Interviewer: What is the target?

Designer: A DUF2007 domain-containing protein from a Nitrospirota bacterium. The binding site spans helices, strands and loops, mixing charged side chains with hydrophobic ones.

Interviewer: The target sequence is: MSREDEQGQQWVVFRTVYDPTEAAMIKDLLESGGIDVIVRSSKVTPYPVNIGRMGEVKILIRSSDLEEARKIIPED

The starting antibody Fv, numbered sequentially along each chain, is: VH: QVQLQQSRAELARPGASVKMSCKASGYTFTNYAIQWVKQRPGQALEWIGYISSLTGRIKNNQKFKDKATLTADKSSSTAYMQLSSLTSDDSAVYYCARYRPDESYWGQGTTLTVSS VL: DIVLTQSPAILSVTPGDSVSLSCRASQSVEDILHWYQQRSHESPRLLITYASTLASGIPSRFSGNGSGTDFTLNINSVETEDFGMYFCQQVWSEPKTFGGGTKLEIK

This is the structural model for those sequences.
Amino acid sequence: MSREDEQGQQWVVFRTVYDPTEAAMIKDLLESGGIDVIVRSSKVTPYPVNIGRMGEVKILIRSSDLEEARKIIPED
Amino acid sequence: QVQLQQSRAELARPGASVKMSCKASGYTFTNYAIQWVKQRPGQALEWIGYISSLTGRIKNNQKFKDKATLTADKSSSTAYMQLSSLTSDDSAVYYCARYRPDESYWGQGTTLTVSS
Amino acid sequence: DIVLTQSPAILSVTPGDSVSLSCRASQSVEDILHWYQQRSHESPRLLITYASTLASGIPSRFSGNGSGTDFTLNINSVETEDFGMYFCQQVWSEPKTFGGGTKLEIK
């Protein structure tokens, strides 16, 4: 068991989405429940085609908040 | 209109306990966590912790783990904080606030004075 | 715990002046830093989230910048209602911590 796991401080990806509106909704729901959120977007590629790993919006939360986040936004 | 109404000022003796309330109105209580903050005169604000009004989950600043007990009552839309084993260091204004970083709804504060 | 050091402790200005308030963190907090205002005898009021995002209902004369360890709150053309205390808060590492504050007062 690493010290980071024991502290629960590590920022981890909770969701990856491609729609900025969906990302904003998820962020709002998590923050309303007391969970701190970092939202990070992929940089736009110089290529003309946007592919799955480009245009991603990553929603990060602390590892200690994962269980609570799943209660607020259940996984399928 | 969103409002957080806190209980009135408290005067207590060392070693006693007090329980403060934070009654919410103007919104659905279970949609927002409630956080608590301590402010002593001339000192920095201190984050005590928060409670999910939906699930009852608590996250505390380690410093307050054995000092503050957070609860919430959905039926009355009220969050509570109990402070135990009071000392003069517990004399402060205590605020509750609805937790959401892009909005700011705070109670008016409850002043606690601990005197021997 | 991450220590936030605010400077100056007191800033005396005339309405209409533009000012900058500093917040320095003891280690990087990336951009996960918020600014609050507290007028005399009032509860804190959120001004800026994530170093630079204006909170709902906050006038555009307020702005924030910075990342890592050095952050600035700017007030363009101070108004009389702006006098009071200003605190930064980091949310990068728990426990969440606040700076000691800057008092903005009338000259």
């Amino acid at each position: 068991m690493s010290r980071e796991d024991e502290q629960g401080q590590q920022w981890v990806v909770f969701r990856t989405v491609y729609d900025p509106t969906e990302a904003a909704m998820i962020k709002d729901l998590l923050e309303s429940g007391g969970i701190d959120v970092i939202v990070r977007s992929s940089k736009v590629t110089p290529y003309p085609v946007n592919i799955g790993r480009m245009g991603e919006v990553k929603i990060l939360i602390r590892s200690s908040d994962l269980e609570e986040a799943r209660k607020i936004i259940p996984e399928d | 209109q969103v409002q957080l109404q806190q209980s009135r000022a408290e005067l207590a003796r060392p070693g006693a306990s007090v329980k403060m309330s934070c009654k919410a109105s103007g919104y659905t209580f279970t949609n927002y966590a409630i956080q608590w903050v301590k402010q002593r005169p001339g000192q920095a604000l201190e984050w005590i912790g928060y409670i999910s009004s939906l699930t009852g989950r608590i996250k505390n600043n380690q410093k307050f783990k054995d000092k503050a007990t957070l609860t919430a009552d959905k039926s009355s839309s009220t969050a509570y904080m109990q402070l135990s084993s009071l000392t003069s260091d517990d004399s402060a204004v205590y605020y509750c606030a609805r937790y959401r970083p892009d909005e700011s709804y705070w109670g008016q504060g409850t002043t606690l004075t601990v005197s021997s | 715990d991450i220590v936030l050091t605010q400077s100056p402790a007191i800033l005396s200005v005339t309405p209409g002046d533009s000012v900058s308030l500093s917040c320095r963190a003891s280690q990087s907090v990336e951009d996960i830093l918020h600014w609050y205002q507290q007028r005399s005898h009032e509860s804190p009021r959120l001004l800026i989230t994530y170093a630079s995002t204006l909170a709902s209902g906050i006038p555009s004369r307020f702005s924030g910048n910075g990342s890592g360890t050095d952050f600035t709150l700017n007030i363009n053309s101070v108004e009389t209602e702006d006098f009071g205390m200003y605190f930064c808060q980091q949310v990068w590492s728990e426990p969440k911590t606040f700076g000691g504050g800057t008092k903005l007062e009338i000259k």

Designer: All structures and outcomes here are computed predictions, untested by experiment.

Interviewer: Which way would heavy-chain P101F, in CDR-H3, move binding?

Designer: Predicted binding stays about level. Proline rests against target E31, while phenylalanine only grazes target D36. Heavy-chain D102 gains a salt bridge to target K27, but heavy-chain Y99 leaves target E31. The start remains the reference.

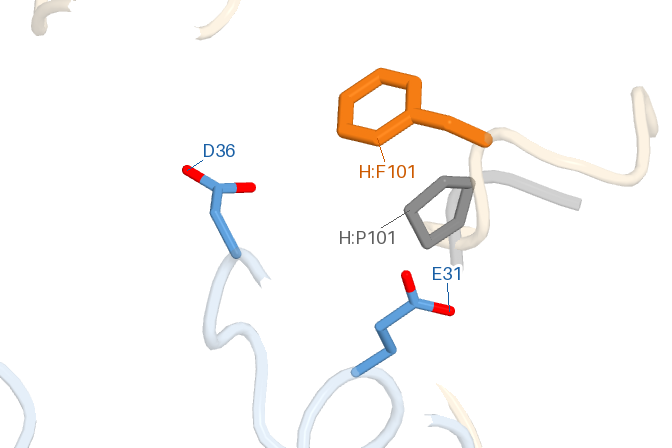
Heavy-chain P101F near target E31 and D36, with the old side chain gray, the new orange and target residues blue. In every panel, a dashed line is a polar contact in that particular model; the discussion ignores those that don't recur across predictions.

Interviewer: Could heavy-chain R57I and Y99K, with light-chain E94S, tighten the hold?

Designer: No, the predicted hold is far looser. The original residues supply, respectively, a salt bridge to target D65, a hydrogen bond to target D36 and a salt bridge to target R62. The new design cannot be placed reliably, and no single change can be blamed.

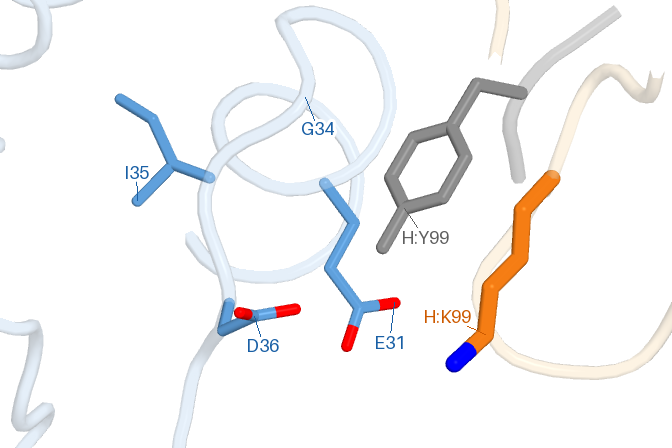
Heavy-chain Y99K with target E31, G34, I35 and D36.

Interviewer: Do heavy-chain R57K and light-chain Y50W and W92F together compromise binding?

Designer: Yes, predicted binding suffers. Heavy-chain K57 loses arginine's bonds to target S64 and D65. Light-chain W50 loses tyrosine's hydrogen bonds to target E31 and V37, and light-chain F92 keeps target W11 but loses I38. Any of these could matter.

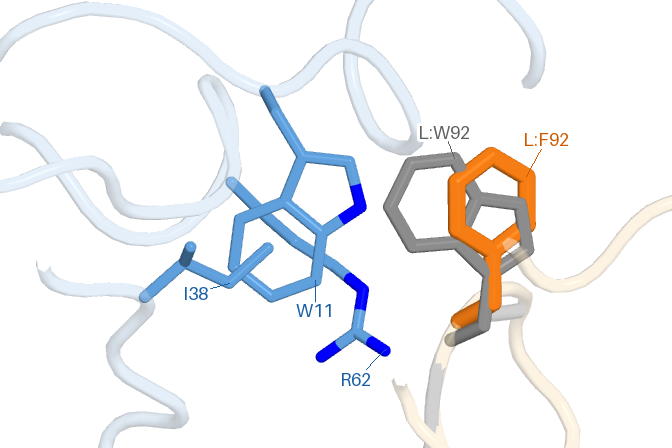
Light-chain W92F with target W11, I38 and R62.

Interviewer: Where does heavy-chain A33W, in CDR-H1, take binding?

Designer: Downward, in the prediction. Tryptophan contacts target G33 and G34, but alanine's backbone hydrogen bond to target S32 goes, as does the bridge from heavy-chain R57 to target D65. The bulky ring may disturb a close fit.

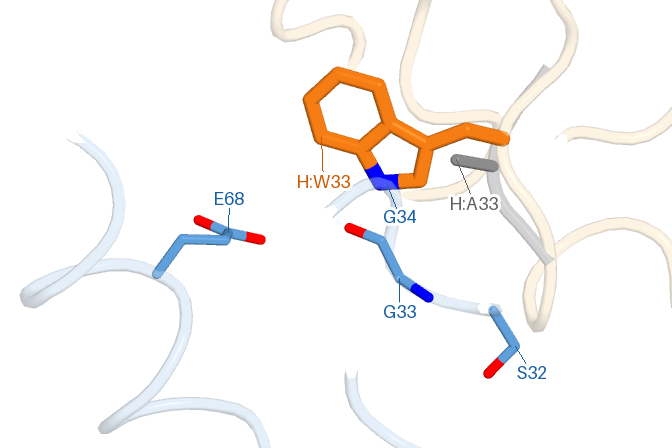
Heavy-chain A33W with target S32, G33, G34 and E68.

Interviewer: Might heavy-chain R100K grip more tightly?

Designer: The expected grip is similar. Lysine packs less against target D28 but keeps the salt bridge, so positive charge seems sufficient in this design.

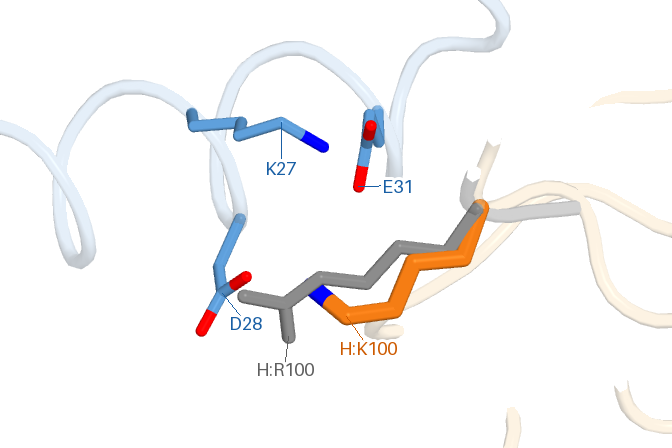
Heavy-chain R100K near target K27, D28 and E31, with the old binder overlaid on the new pose.

Interviewer: Tell me if heavy-chain T55S, in CDR-H2, compromises binding.

Designer: No, modelled binding is intact. Serine keeps the hydrogen bond to target E68 without threonine's packing, suggesting the methyl group adds little.

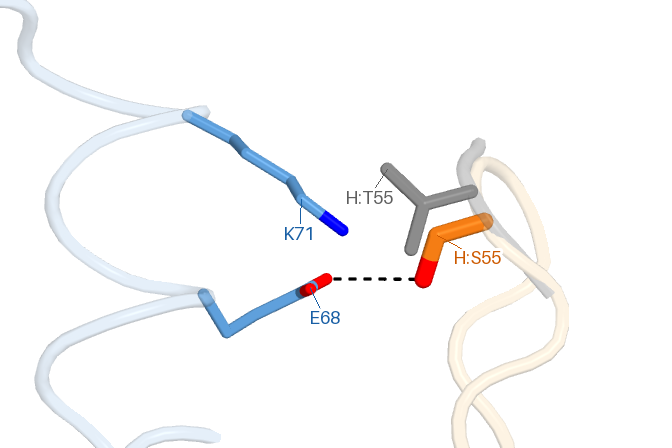
Heavy-chain T55S with target E68 and K71.

Interviewer: Does light-chain V91L, in CDR-L3, shift binding either way?

Designer: Predicted binding stays put. Leucine gives up valine's contact with target D36 but retains the hydrogen bond to target R62, which comes from the binder's backbone.

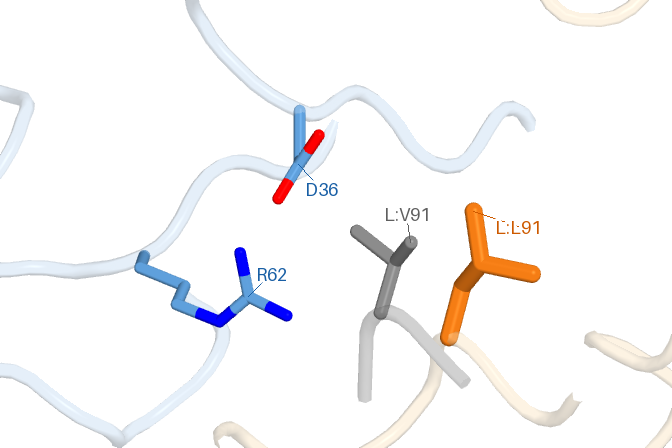
Light-chain V91L with target D36 and R62.

Interviewer: Could light-chain E94Y give a tighter hold?

Designer: No, a looser one is predicted. Tyrosine replaces a like-charge encounter with target D36 with a hydrogen bond, but forfeits the salt bridge to target R62. That charge pair is probably worth more.

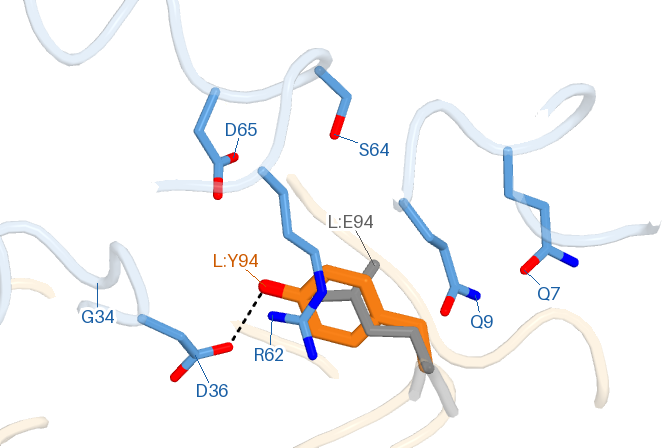
Light-chain E94Y with target Q7, Q9, G34, D36, R62, S64 and D65.

Interviewer: Does light-chain W92V harm binding?

Designer: Yes, computed binding weakens. Tryptophan lies against target W11 and I38 and makes a backbone hydrogen bond to the former. Valine has only a backbone bond to target R62, and seems too small to cover that hydrophobic patch.

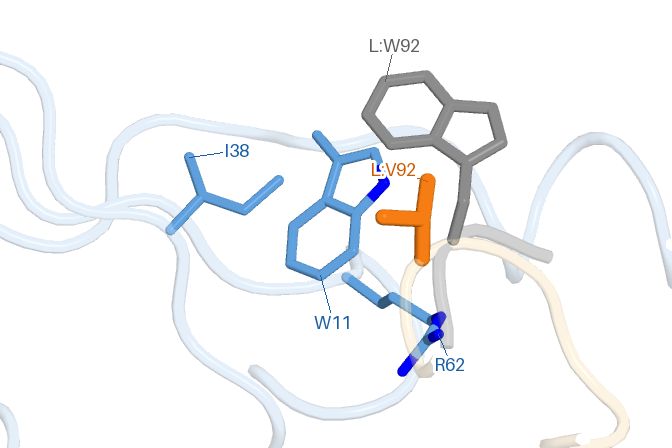
Light-chain W92V with target W11, I38 and R62.

Interviewer: In what direction would light-chain V91P move binding?

Designer: Downward, as modelled. Proline keeps the backbone bond to target R62 and loses target D36, just as leucine does, so contacts don't explain the drop. Its rigid ring may constrain the loop.

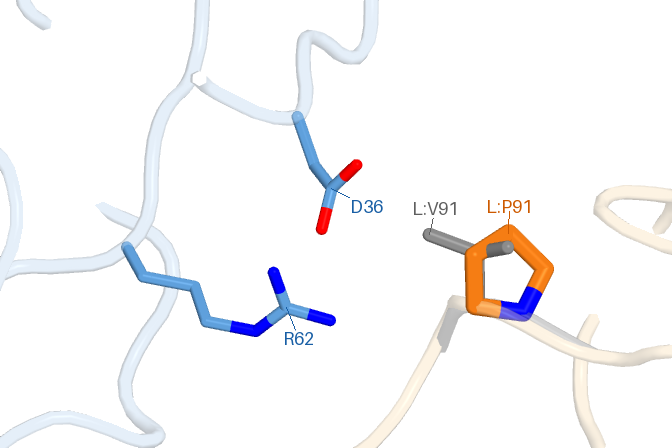
Light-chain V91P with target D36 and R62.

Interviewer: Could heavy-chain P101F, with light-chain A55K and V91I, tighten the hold?

Designer: Yes, a tighter hold is predicted, and this design becomes the reference. Heavy-chain F101 trades proline's contact with target E31 for packing against target W11, D36 and I38, a largely hydrophobic surface suited to its ring. Heavy-chain R100 adds a salt bridge to target E31 and a hydrogen bond to target S32.

Light-chain I91 keeps the backbone bond to target R62, and light-chain position 55 makes no lasting contact before or after. Since heavy-chain P101F alone is neutral, the credit belongs to the combination.

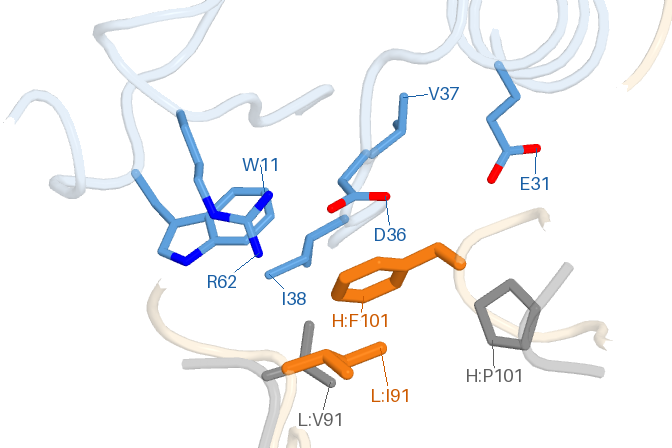
Heavy-chain P101F and light-chain V91I near target W11, E31, D36, V37, I38 and R62, with the old binder overlaid on the new pose.

Interviewer: From this reference, does heavy-chain F101Y compromise binding?

Designer: Yes, predicted binding falls. Tyrosine leaves target W11 and I38, merely brushing target E31 and D36. Heavy-chain R100 also loses its bonds to target E31 and S32. The added hydroxyl may not fit where phenylalanine sits.

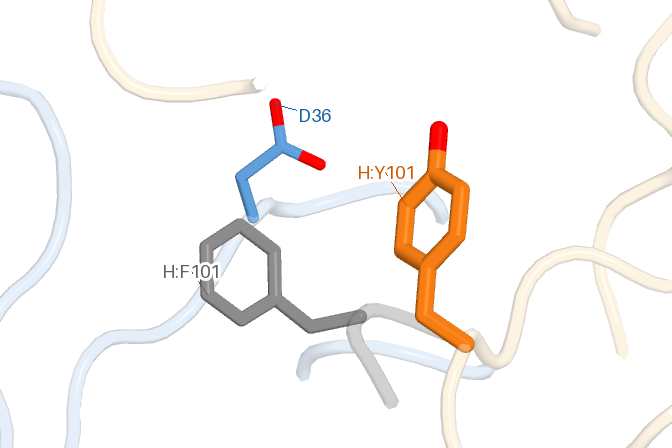
Heavy-chain F101Y near target D36, with the old binder overlaid on the new pose.

Interviewer: Which way does light-chain I91S move things?

Designer: Expected binding hardly moves. Serine preserves the backbone bond to target R62, so isoleucine's bulk appears dispensable. The reference keeps isoleucine.

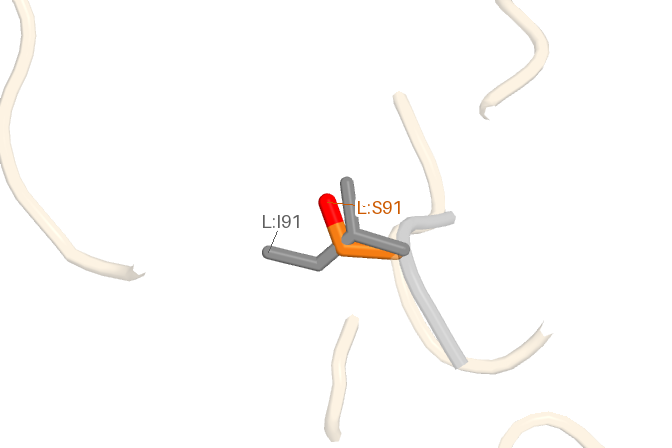
Light-chain I91S, with no target residue close enough to draw.

Interviewer: Would heavy-chain N31D strengthen the grip?

Designer: The predicted grip stays similar. Asparagine skims target E31 and S32. Aspartate gains a backbone hydrogen bond to target S32, but its charge finds no partner.

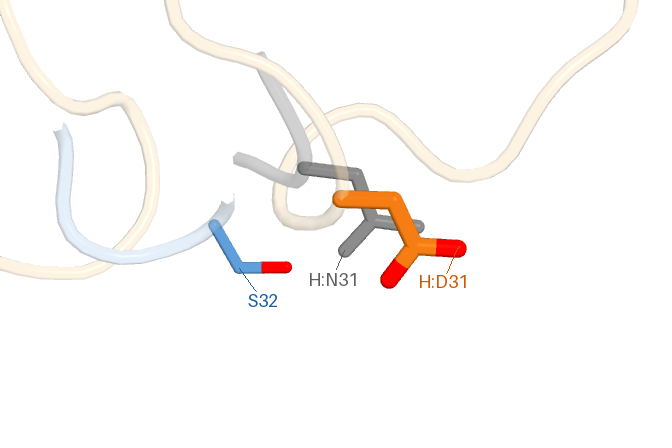
Heavy-chain N31D with target S32.

Interviewer: Tell me if heavy-chain S52N hurts binding.

Designer: It does, in the prediction. Serine lightly touches target S32, G33 and G34, whereas asparagine hydrogen-bonds to the backbone of target G33. Meanwhile heavy-chain F101 loses target W11 and I38, which plausibly outweighs the new bond.

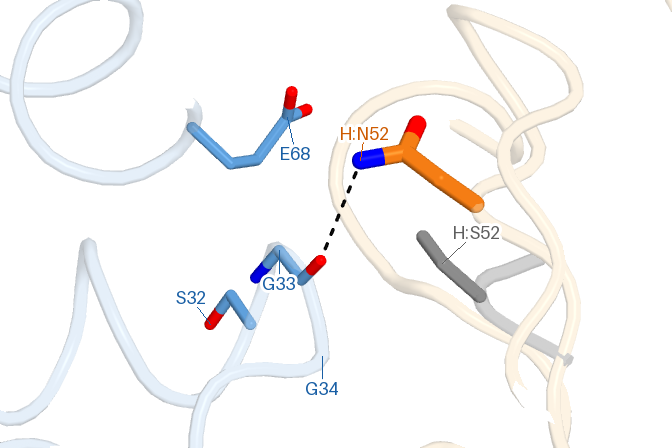
Heavy-chain S52N with target S32, G33, G34 and E68.

Interviewer: In what direction would heavy-chain K59H move binding?

Designer: Upward, as predicted, making this the new reference. Lysine bonds to target S64 and bridges to target D65, but sits near the positive target R62. Histidine, usually neutral, hydrogen-bonds to target D65 without that repulsion. The relief may outweigh the lost bonds.

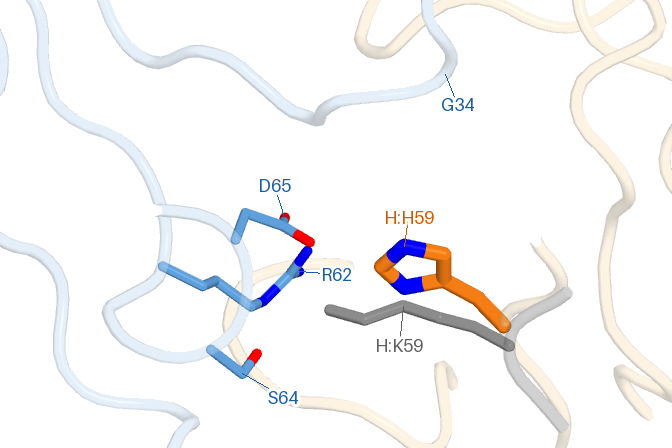
Heavy-chain K59H with target G34, R62, S64 and D65.

Interviewer: Could heavy-chain L54N, I58S and F101H together tighten the hold?

Designer: No, the computed hold is much looser, with no dependable placement on the target. In the reference, heavy-chain L54 touches target S32, heavy-chain I58 has no consistent contact, and heavy-chain F101 covers target W11, D36 and I38. Making all three polar may cost packing, though their effects can't be separated.

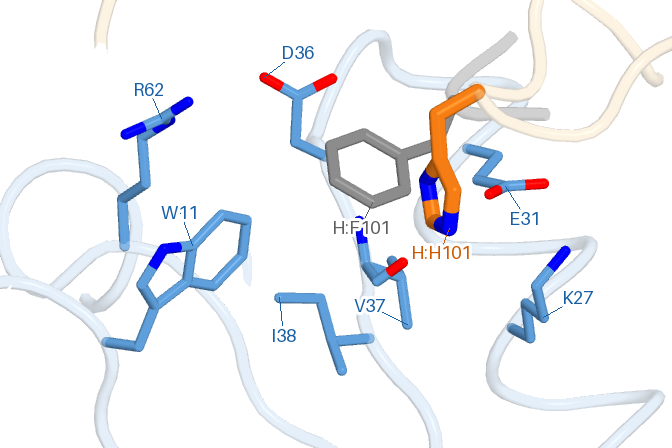
Heavy-chain F101H with target W11, K27, E31, D36, V37, I38 and R62.

Interviewer: Do heavy-chain Y99R, R100K and F101Y compromise binding?

Designer: Yes, predicted binding drops sharply, and the binder shifts. Heavy-chain R99 forms salt bridges to target E31 and D36, where tyrosine hydrogen-bonds to the latter. But heavy-chain K100 loses arginine's bridges to target D28 and E31, and heavy-chain Y101 abandons target W11 and I38. The tyrosine change is unfavorable alone, though the others may contribute.

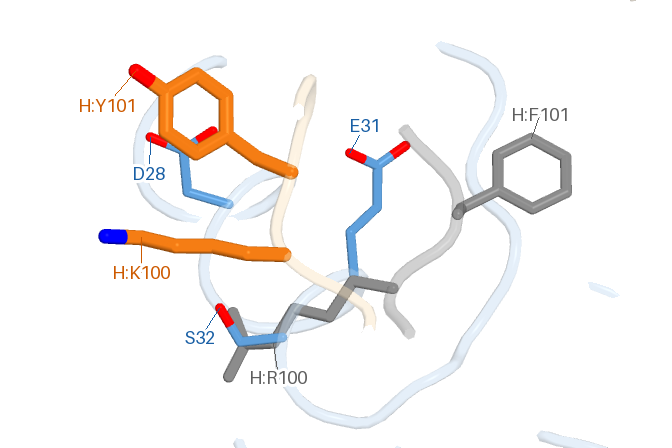
Heavy-chain F101Y and R100K near target D28, E31 and S32, with the old binder overlaid on the new pose.

Interviewer: Which design is best overall?

Designer: The one carrying heavy-chain K59H and P101F with light-chain A55K and V91I. It is predicted to bind far better than the start, with moderate confidence in the interface.

Its sequence is: VH: QVQLQQSRAELARPGASVKMSCKASGYTFTNYAIQWVKQRPGQALEWIGYISSLTGRIHNNQKFKDKATLTADKSSSTAYMQLSSLTSDDSAVYYCARYRFDESYWGQGTTLTVSS VL: DIVLTQSPAILSVTPGDSVSLSCRASQSVEDILHWYQQRSHESPRLLITYASTLKSGIPSRFSGNGSGTDFTLNINSVETEDFGMYFCQQIWSEPKTFGGGTKLEIK

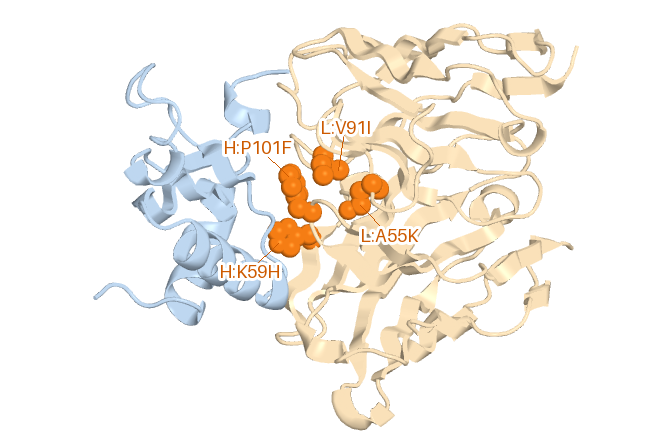
The whole final complex, with the target pale blue, the binder pale orange and side chains differing from the start as orange spheres.

Interviewer: What does this target want from a binder?

Designer: The predictions favor aromatic cover over target W11 and I38, from light-chain W92 and heavy-chain F101. Around that, they favor complementary charges: heavy-chain R100 with target D28 and E31, heavy-chain R57 with target D65, light-chain E94 with target R62, and light-chain E30 and D31 with target R40. Target D36 takes a salt bridge from light-chain K96 and a hydrogen bond from heavy-chain Y99.

Beside target R62, histidine is preferred to lysine at heavy-chain 59. Light-chain 91 works through its backbone and tolerates several side chains, though proline fares worse. The predictions also discourage tyrosine at heavy-chain 101, shrinking light-chain W92, removing the charge of light-chain E94, and enlarging heavy-chain A33 or S52, even when the larger residue brings a new hydrogen bond.